# Reading a nanobody interface with DksA

Target, the RNA polymerase-binding transcription factor DksA: MVAIDNYIPSESEEYMCEKHLEYFRDKLQNWKEEIISNSKLTLENLQEKNSFPDDTDRASNETDRSIELRARDRQRKLISKIDKALKSIEDGEYGYCEETGDPIGLARLEARPTATLSVEAQERHERNEKIYRFK

Starting binder, a 121-residue nanobody: DVQLVESGGGLVQPGGSLRLSCAASGFLALYYALGWFRQAPGKEREFIGAIHWLFGSTYYEVSEKGRFTISRDNSKNTLYLQMNSLRPEDTAVYYCAAFELIQPSFEPAYWGQGTLVTVSS

A model of the two together, with the target as the first chain:
Amino acid sequence: MVAIDNYIPSESEEYMCEKHLEYFRDKLQNWKEEIISNSKLTLENLQEKNSFPDDTDRASNETDRSIELRARDRQRKLISKIDKALKSIEDGEYGYCEETGDPIGLARLEARPTATLSVEAQERHERNEKIYRFK
Amino acid sequence: DVQLVESGGGLVQPGGSLRLSCAASGFLALYYALGWFRQAPGKEREFIGAIHWLFGSTYYEVSEKGRFTISRDNSKNTLYLQMNSLRPEDTAVYYCAAFELIQPSFEPAYWGQGTLVTVSS
């Protein structure tokens, strides 16, 4: 896929035209590669910590590893969202709310290219039903 | 974790310009977009625009395009808002905000304390 240098999606273009889709596809692919690269560096740093011979050092090292494993889980979850977004580009569905079919909007996708719901639909899902609510 | 500290607010005359800064720390570019909001007295908080921290791509709320410019300096880990042709109705507290990209919510996960901009003769 060929990236268009210095191109920025605009409202003057047809929503989710080929230029828009290529722009976001390239962003998502590059983002995924950066996450993977960061994850490999983190794993290497953890492996460079030698095992500690006493229980005190092992307990501290196990705490550090627990923190790292949670960070790695976050990275995998983001990669999963990126892959879903890339698939939606392939399927011709990218940029539209999964529930309503309304455009998500270039503004929101520039800030959050993995968004799958409009703001309104996302707010409905978060109201009193789940752990996190904005506001 | 994420800390956001705004600066650069103050009193400016109509037609003037002002640049706000937001010193940001405690986050990895991979996971965040940063942006600006404002809240005028008696009004609801208004989104101005955001920048994806890794890519540097920006987007603005349509009504504010042209007068306000968002940028960043990766070497200083600082977000900027350049405001030109200021009007009295731009008087507000301006907030730096961080969007955690893993979260599905469109609300910021972190907010700065805000910096007051007053546009008055």
């Amino acid at each position: 896929m060929v990236a268009i240098d210095n191109y920025i999606p605009s409202e003057s273009e047809e929503y989710m035209c080929e230029k828009h889709l290529e722009y976001f596809r390239d962003k998502l692919q590059n983002w995924k590669e950066e996450i993977i690269s960061n994850s490999k560096l983190t794993l290497e740093n953890l492996q460079e910590k030698n095992s500690f011979p006493d229980d005190t050092d092992r307990a501290s090292n196990e705490t550090d590893r627990s923190i790292e494993l949670r960070a790695r889980d976050r990275q995998r979850k983001l990669i999963s969202k990126i892959d879903k977004a890339l698939k939606s580009i392939e399927d011709g569905e990218y940029g539209y709310c999964e529930e309503t079919g309304d455009p998500i909007g270039l503004a929101r996708l520039e800030a959050r290219p993995t968004a799958t719901l409009s703001v309104e639909a996302q707010e409905r899902h978060e109201r009193n039903e789940k752990i996190y609510r904005f506001k | 974790d994420v800390q956001l500290v705004e600066s650069g607010g103050g009193l400016v005359q109509p037609g003037g310009s002002l640049r706000l800064s937001c010193a940001a720390s405690g986050f990895l570019a991979l996971y965040y977009a940063l942006g600006w909001f404002r809240q005028a007295p008696g009004k609801e908080r208004e989104f101005i625009g955001a920048i994806h921290w890794l890519f540097g791509s920006t987007y603005y709320e349509v009504s504010e395009k042209g007068r306000f410019t968002i940028s960043r300096d990766n070497s200083k880990n600082t977000l900027y808002l350049q405001m030109n042709s200021l009007r009295p109705e731009d008087t507000a507290v301006y907030y730096c905000a961080a969007f955690e990209l893993i979260q599905p919510s469109f609300e910021p996960a972190y907010w700065g304390q805000g910096t007051l901009v007053t546009v008055s003769s």

The site spans helical surfaces around target Trp31 and Leu78 and a loop carrying target Arg112. Numbering runs sequentially along each chain and follows no antibody scheme. All structures and outcomes here come from computation, not measurement. Each round makes replacements in the current lead, the best design so far.

## CDR3 and the edge of CDR2

Problem 1. What happens to predicted affinity when P104E+F106W is introduced into the binder?

Solution. Predicted affinity rises, and this variant becomes the current lead. Binder Pro104 rests against target Gln122, whereas Glu104 forms a salt bridge with target Lys81. Binder Phe106 contacts target Arg108 and Val119; the larger Trp106 reaches Arg108, Arg112, Ala115 and Gln122. Binder His52 also settles against target Trp31. Charge pairing and a broader ring may both help, but their effects cannot be separated.

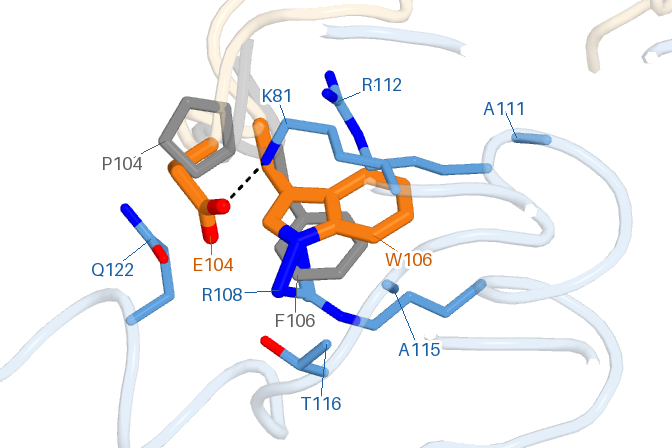
P104E+F106W near target Lys81, Arg108, Arg112 and Gln122, with old side chains gray, new ones orange and target residues blue. Dashes in these pictures mark polar contacts in a single prediction; the discussion ignores those that don't recur across predictions.

Problem 2. How does S57T change predicted binding?

Solution. It leaves predicted binding about as is, so Ser57 stays. The binder's serine hydrogen-bonds to target Lys27, while threonine only grazes Lys27 and Glu110, suggesting that this bond contributes little.

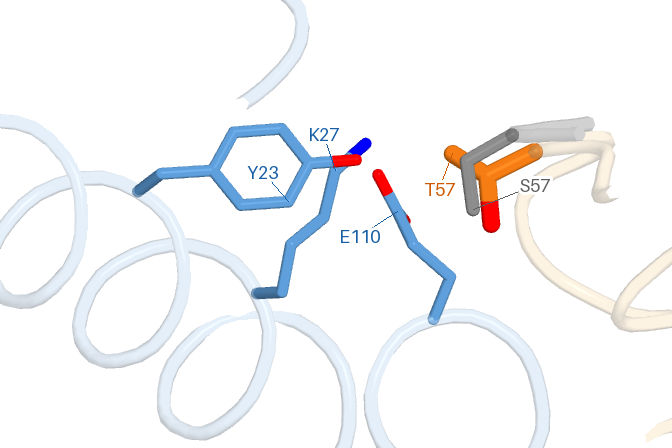
S57T beside target Lys27 and Glu110.

Problem 3. Is the L101D variant predicted to bind worse than the current lead?

Solution. Yes, worse, and it is dropped. Binder Leu101 lies against target Trp31, but the aspartate variant cannot be placed reliably, so its contacts are unknown. A charged group probably makes a poor substitute for a hydrocarbon beside that ring.

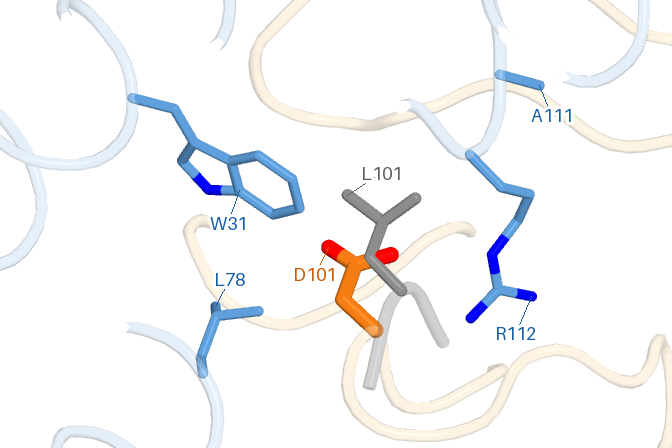
L101D with target Trp31, Leu78 and Arg112.

Problem 4. Does S105T confer improved recognition of the target in the model?

Solution. No; predicted recognition is essentially unaffected, and Ser105 stays. Either binder residue hydrogen-bonds to target Glu126 and, through its backbone, to Arg112. Threonine adds packing against Glu126. Other contacts shift both ways: binder Tyr31 gains a hydrogen bond to target Gln75, for example, while binder Glu104 loses its bridge to target Lys81. These changes may offset one another.

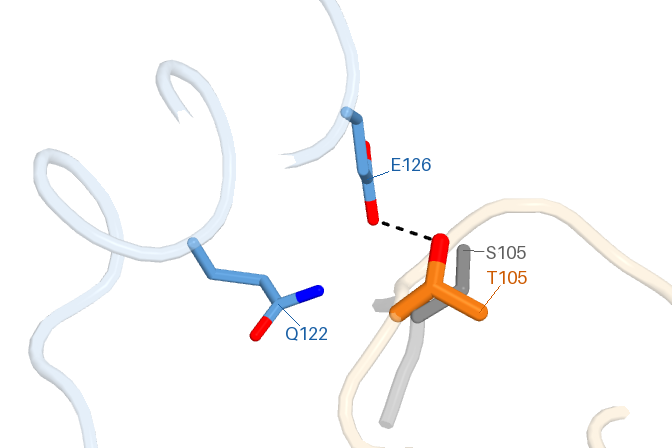
S105T beside target Gln122 and Glu126.

## Target Trp31 and the CDR2 face

Problem 5. Is the L30E+L101G variant expected to hold onto the target as well as the current lead?

Solution. No, it is predicted to hold on far less well, and both leucines stay. Binder Leu30 nestles against target Glu34, Ile35 and Asn38, with its backbone hydrogen-bonded to Trp31, the ring that binder Leu101 touches. The variant has no trustworthy modelled position. Glutamate may repel target Glu34, and glycine offers no side chain for packing, but neither replacement is tested alone.

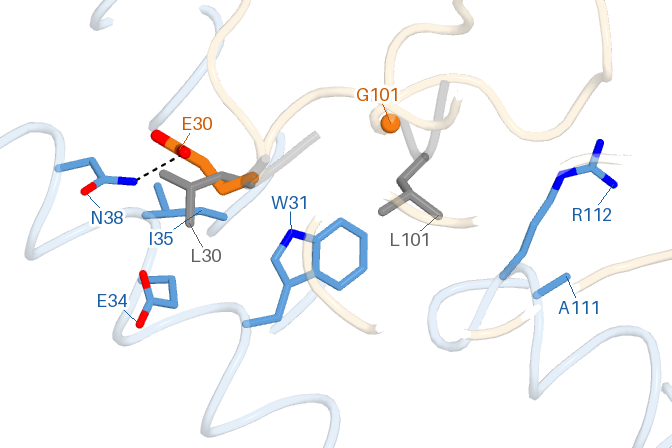
L30E+L101G with target Trp31, Glu34, Ile35 and Asn38.

Problem 6. Does L54F weaken predicted binding?

Solution. No, it strengthens it in the model, and Phe54 joins the current lead. Binder Leu54 touches target Trp31 and Glu34, whereas phenylalanine here touches only Glu34. The contacts do not explain the gain.

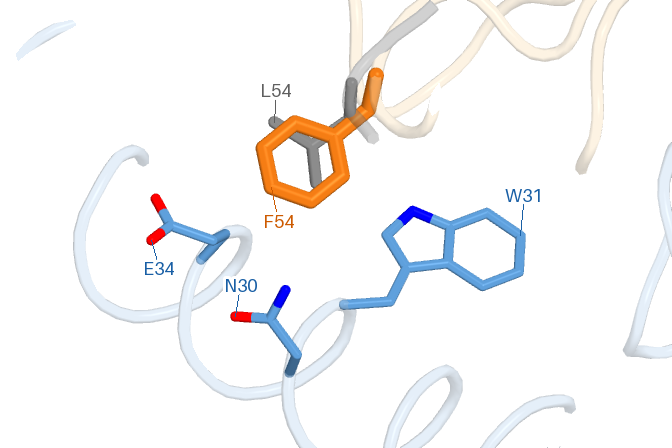
L54F beside target Asn30, Trp31 and Glu34.

Problem 7. What happens to computed affinity when H52N is introduced?

Solution. Computed affinity rises, and Asn52 is carried forward. Binder His52 leans on target Trp31. The smaller asparagine instead sits against target Ala111 and hydrogen-bonds to its backbone. An amide pairs well with exposed main-chain groups, which may be worth more here than the lost ring contact.

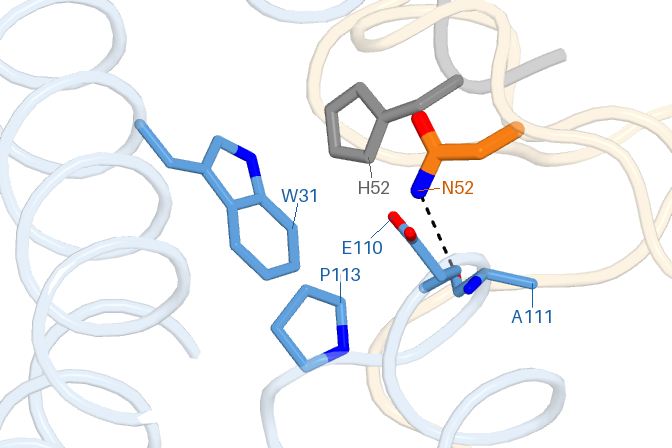
H52N among target Trp31, Ala111 and Pro113.

Problem 8. How does S57R change modelled binding?

Solution. Modelled binding hardly changes, and Ser57 stays. In the current lead, this binder serine touches target Glu110 and hydrogen-bonds to its backbone and to Lys27. Arginine trades those bonds for a salt bridge with Glu110, but brings positive charge close to Lys27. The gain and the costs plausibly cancel.

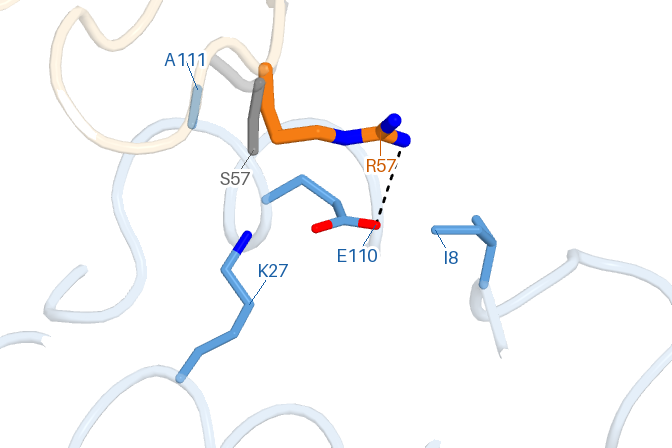
S57R with target Lys27 and Glu110.

## The middle of CDR3

Problem 9. Is the E104N variant worse at binding than the current lead, as modelled?

Solution. No, the predictions are comparable, and Glu104 stays. The binder's glutamate now forms a salt bridge with target Arg108 and hydrogen bonds to Thr116 and the Leu117 backbone. Asparagine instead bonds to target Lys81 and, through its backbone, Gln122; the backbone of binder Ile102 also gains a bond to Lys81. This position apparently accepts different polar arrangements without needing a charge.

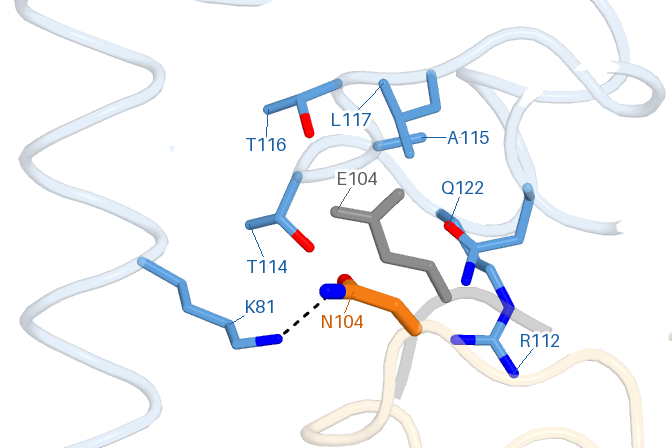
E104N among target Lys81, Thr116, Leu117 and Gln122.

Problem 10. Does Q103G improve predicted recognition of the target?

Solution. No; predicted recognition is about the same, and Gln103 stays. Both binder residues hydrogen-bond to target Arg112 through the main chain, which probably explains why the side chain is dispensable.

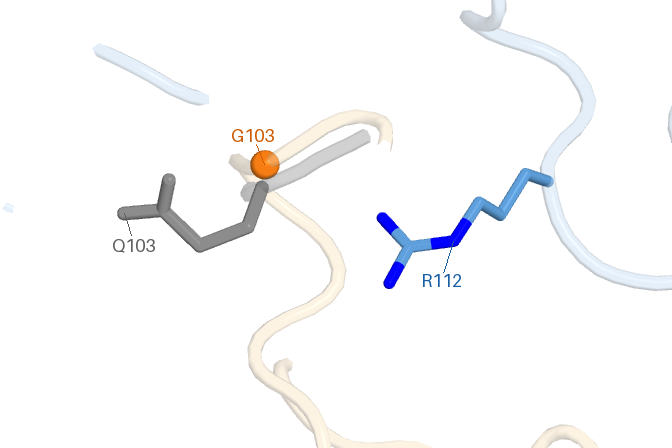
Q103G beside target Arg112.

## The aromatic residues of CDR1 and CDR2

Problem 11. Is the Y31W variant predicted to hold onto the target as well as before?

Solution. No, its predicted hold is far weaker, and Tyr31 stays. The binder's tyrosine fits against target Arg74, Gln75 and Leu78. Tryptophan keeps the first two but loses Leu78, and a new salt bridge between binder Glu100 and target Arg74 does not rescue the variant. The bulkier ring may fit this helical surface poorly.

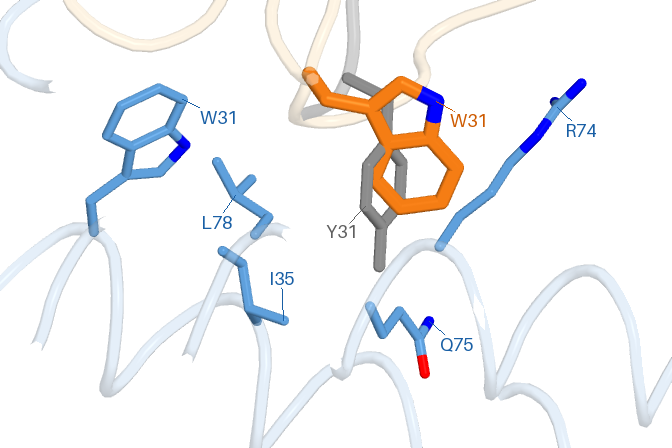
Binder Y31W with target Arg74, Gln75 and Leu78.

Problem 12. Does F54Y+F55L weaken computed binding?

Solution. Yes, computed binding weakens, and both phenylalanines stay. Binder position 54 touches target Trp31 and Glu34 before and after, and position 55 likewise keeps target Lys27, Trp31 and Pro113. Binder Ser57 loses its hydrogen bond to target Lys27, though round 2 suggests that matters little. The added hydroxyl or the smaller leucine could be responsible; this round cannot tell which.

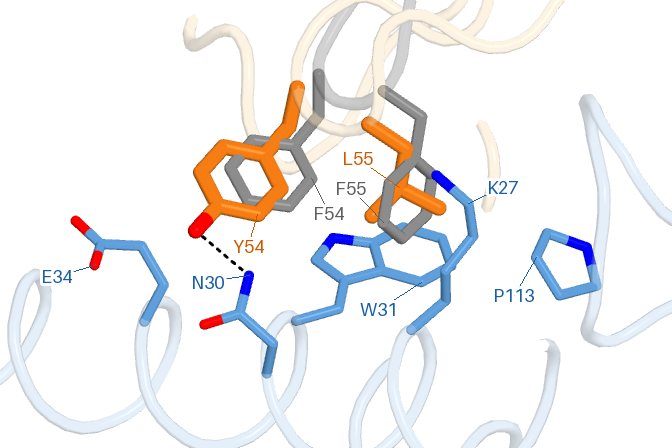
F54Y+F55L with target Lys27, Trp31, Glu34 and Pro113.

## Around target Arg112 and Pro113

Problem 13. What happens to predicted affinity with L101I?

Solution. Predicted affinity holds steady, and Leu101 stays. Either binder residue contacts target Trp31 and bonds through its backbone to Arg112. The backbone bond from binder Ile102 to target Lys81 also reappears. Set beside round 3, this suggests that hydrophobic character matters more here than exact branching.

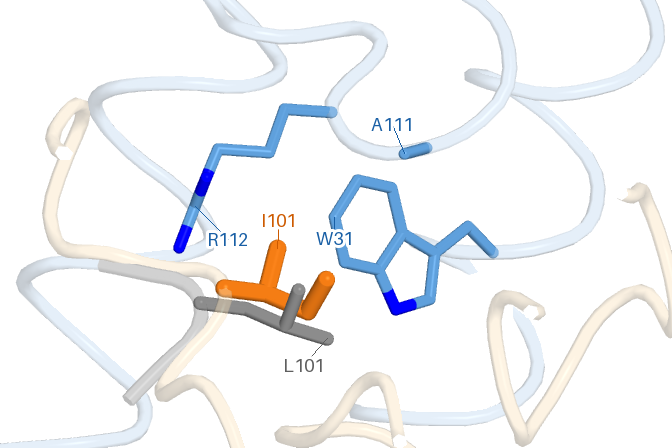
L101I beside target Trp31 and Arg112.

Problem 14. How does F99M alter predicted binding?

Solution. It boosts predicted binding, and Met99 enters the current lead. Both binder side chains merely brush target Arg112. Binder Ile102 gains its backbone bond to target Lys81, but that also happens without benefit in rounds 9 and 13, so the contacts leave the improvement unexplained.

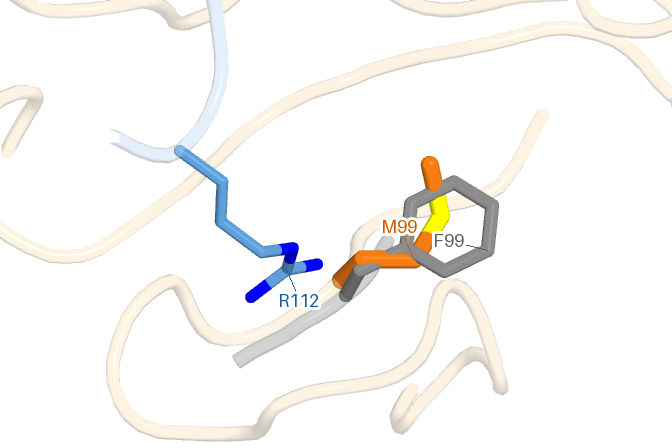
F99M near target Arg112.

Problem 15. Is the F55L variant expected to bind worse than the current lead?

Solution. Yes, far worse by prediction, and Phe55 stays. The binder's leucine still meets target Lys27, Trp31 and Pro113, and an unfavorable approach between binder Glu61 and target Glu123 even disappears. Contact partners alone do not explain the loss; a flat aromatic ring may fill this site better. The result makes F55L a likely contributor in round 12, although the lead differs.

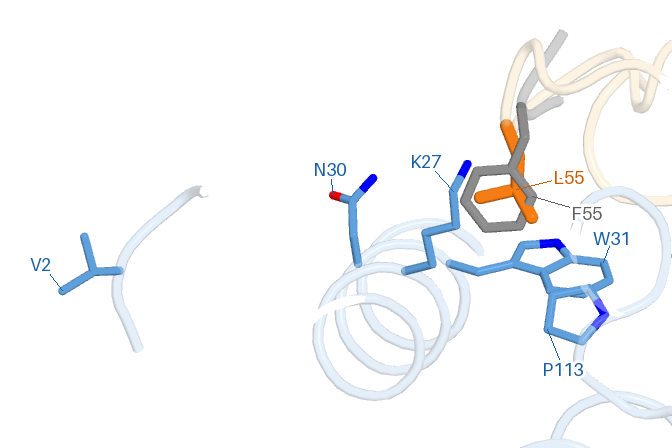
F55L among target Lys27, Trp31 and Pro113.

Problem 16. Does S57T+S105A confer improved recognition in the model?

Solution. No; modelled recognition is much the same, and both serines stay. Binder Thr57 loses the bond to target Lys27 but still touches Glu110 and bonds to its backbone. Binder Ala105 preserves serine's main-chain bond to target Arg112 and its contact with Gln122. Neither serine seems essential.

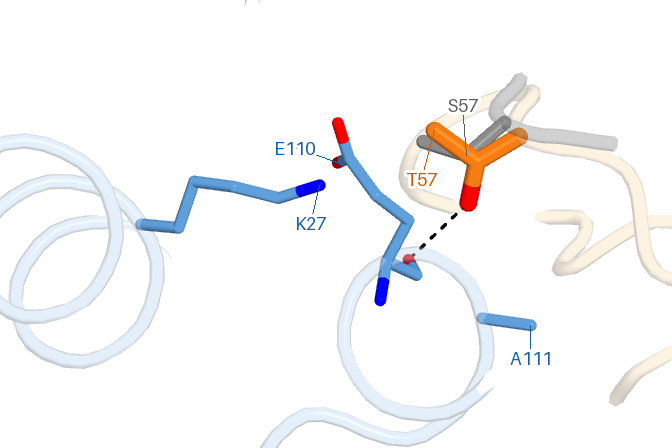
S57T beside target Lys27, Glu110 and Ala111.

## The whole interface

The best design carries H52N+L54F+F99M+P104E+F106W. It is predicted to bind far better than the start, with a confidently modelled interface.

Its sequence: DVQLVESGGGLVQPGGSLRLSCAASGFLALYYALGWFRQAPGKEREFIGAINWFFGSTYYEVSEKGRFTISRDNSKNTLYLQMNSLRPEDTAVYYCAAMELIQESWEPAYWGQGTLVTVSS

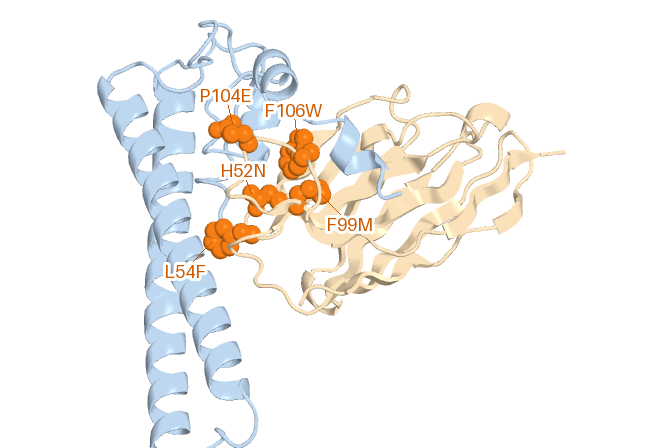
The final complex, with the target pale blue, the binder pale orange and side chains that differ from the start as orange spheres.

The predictions favor a binder that surrounds target Trp31 with hydrophobic side chains: phenylalanine at 54 and especially 55, leucine or isoleucine at 101, and probably leucine at 30. They prefer binder Tyr31 to tryptophan against target Arg74, Gln75 and Leu78, and binder Asn52 to histidine beside target Ala111.

Along CDR3, the binder engages target Arg112 largely through its backbone, and positions 103 and 105 tolerate the replacements tried, as does 57 in CDR2. Binder Glu104 and Trp106 are favored as a pair, although asparagine serves about as well at 104. Met99 is favored for reasons the contacts do not reveal.

The predictions argue against aspartate at binder position 101, Glu30 combined with Gly101, tryptophan at 31 and leucine at 55.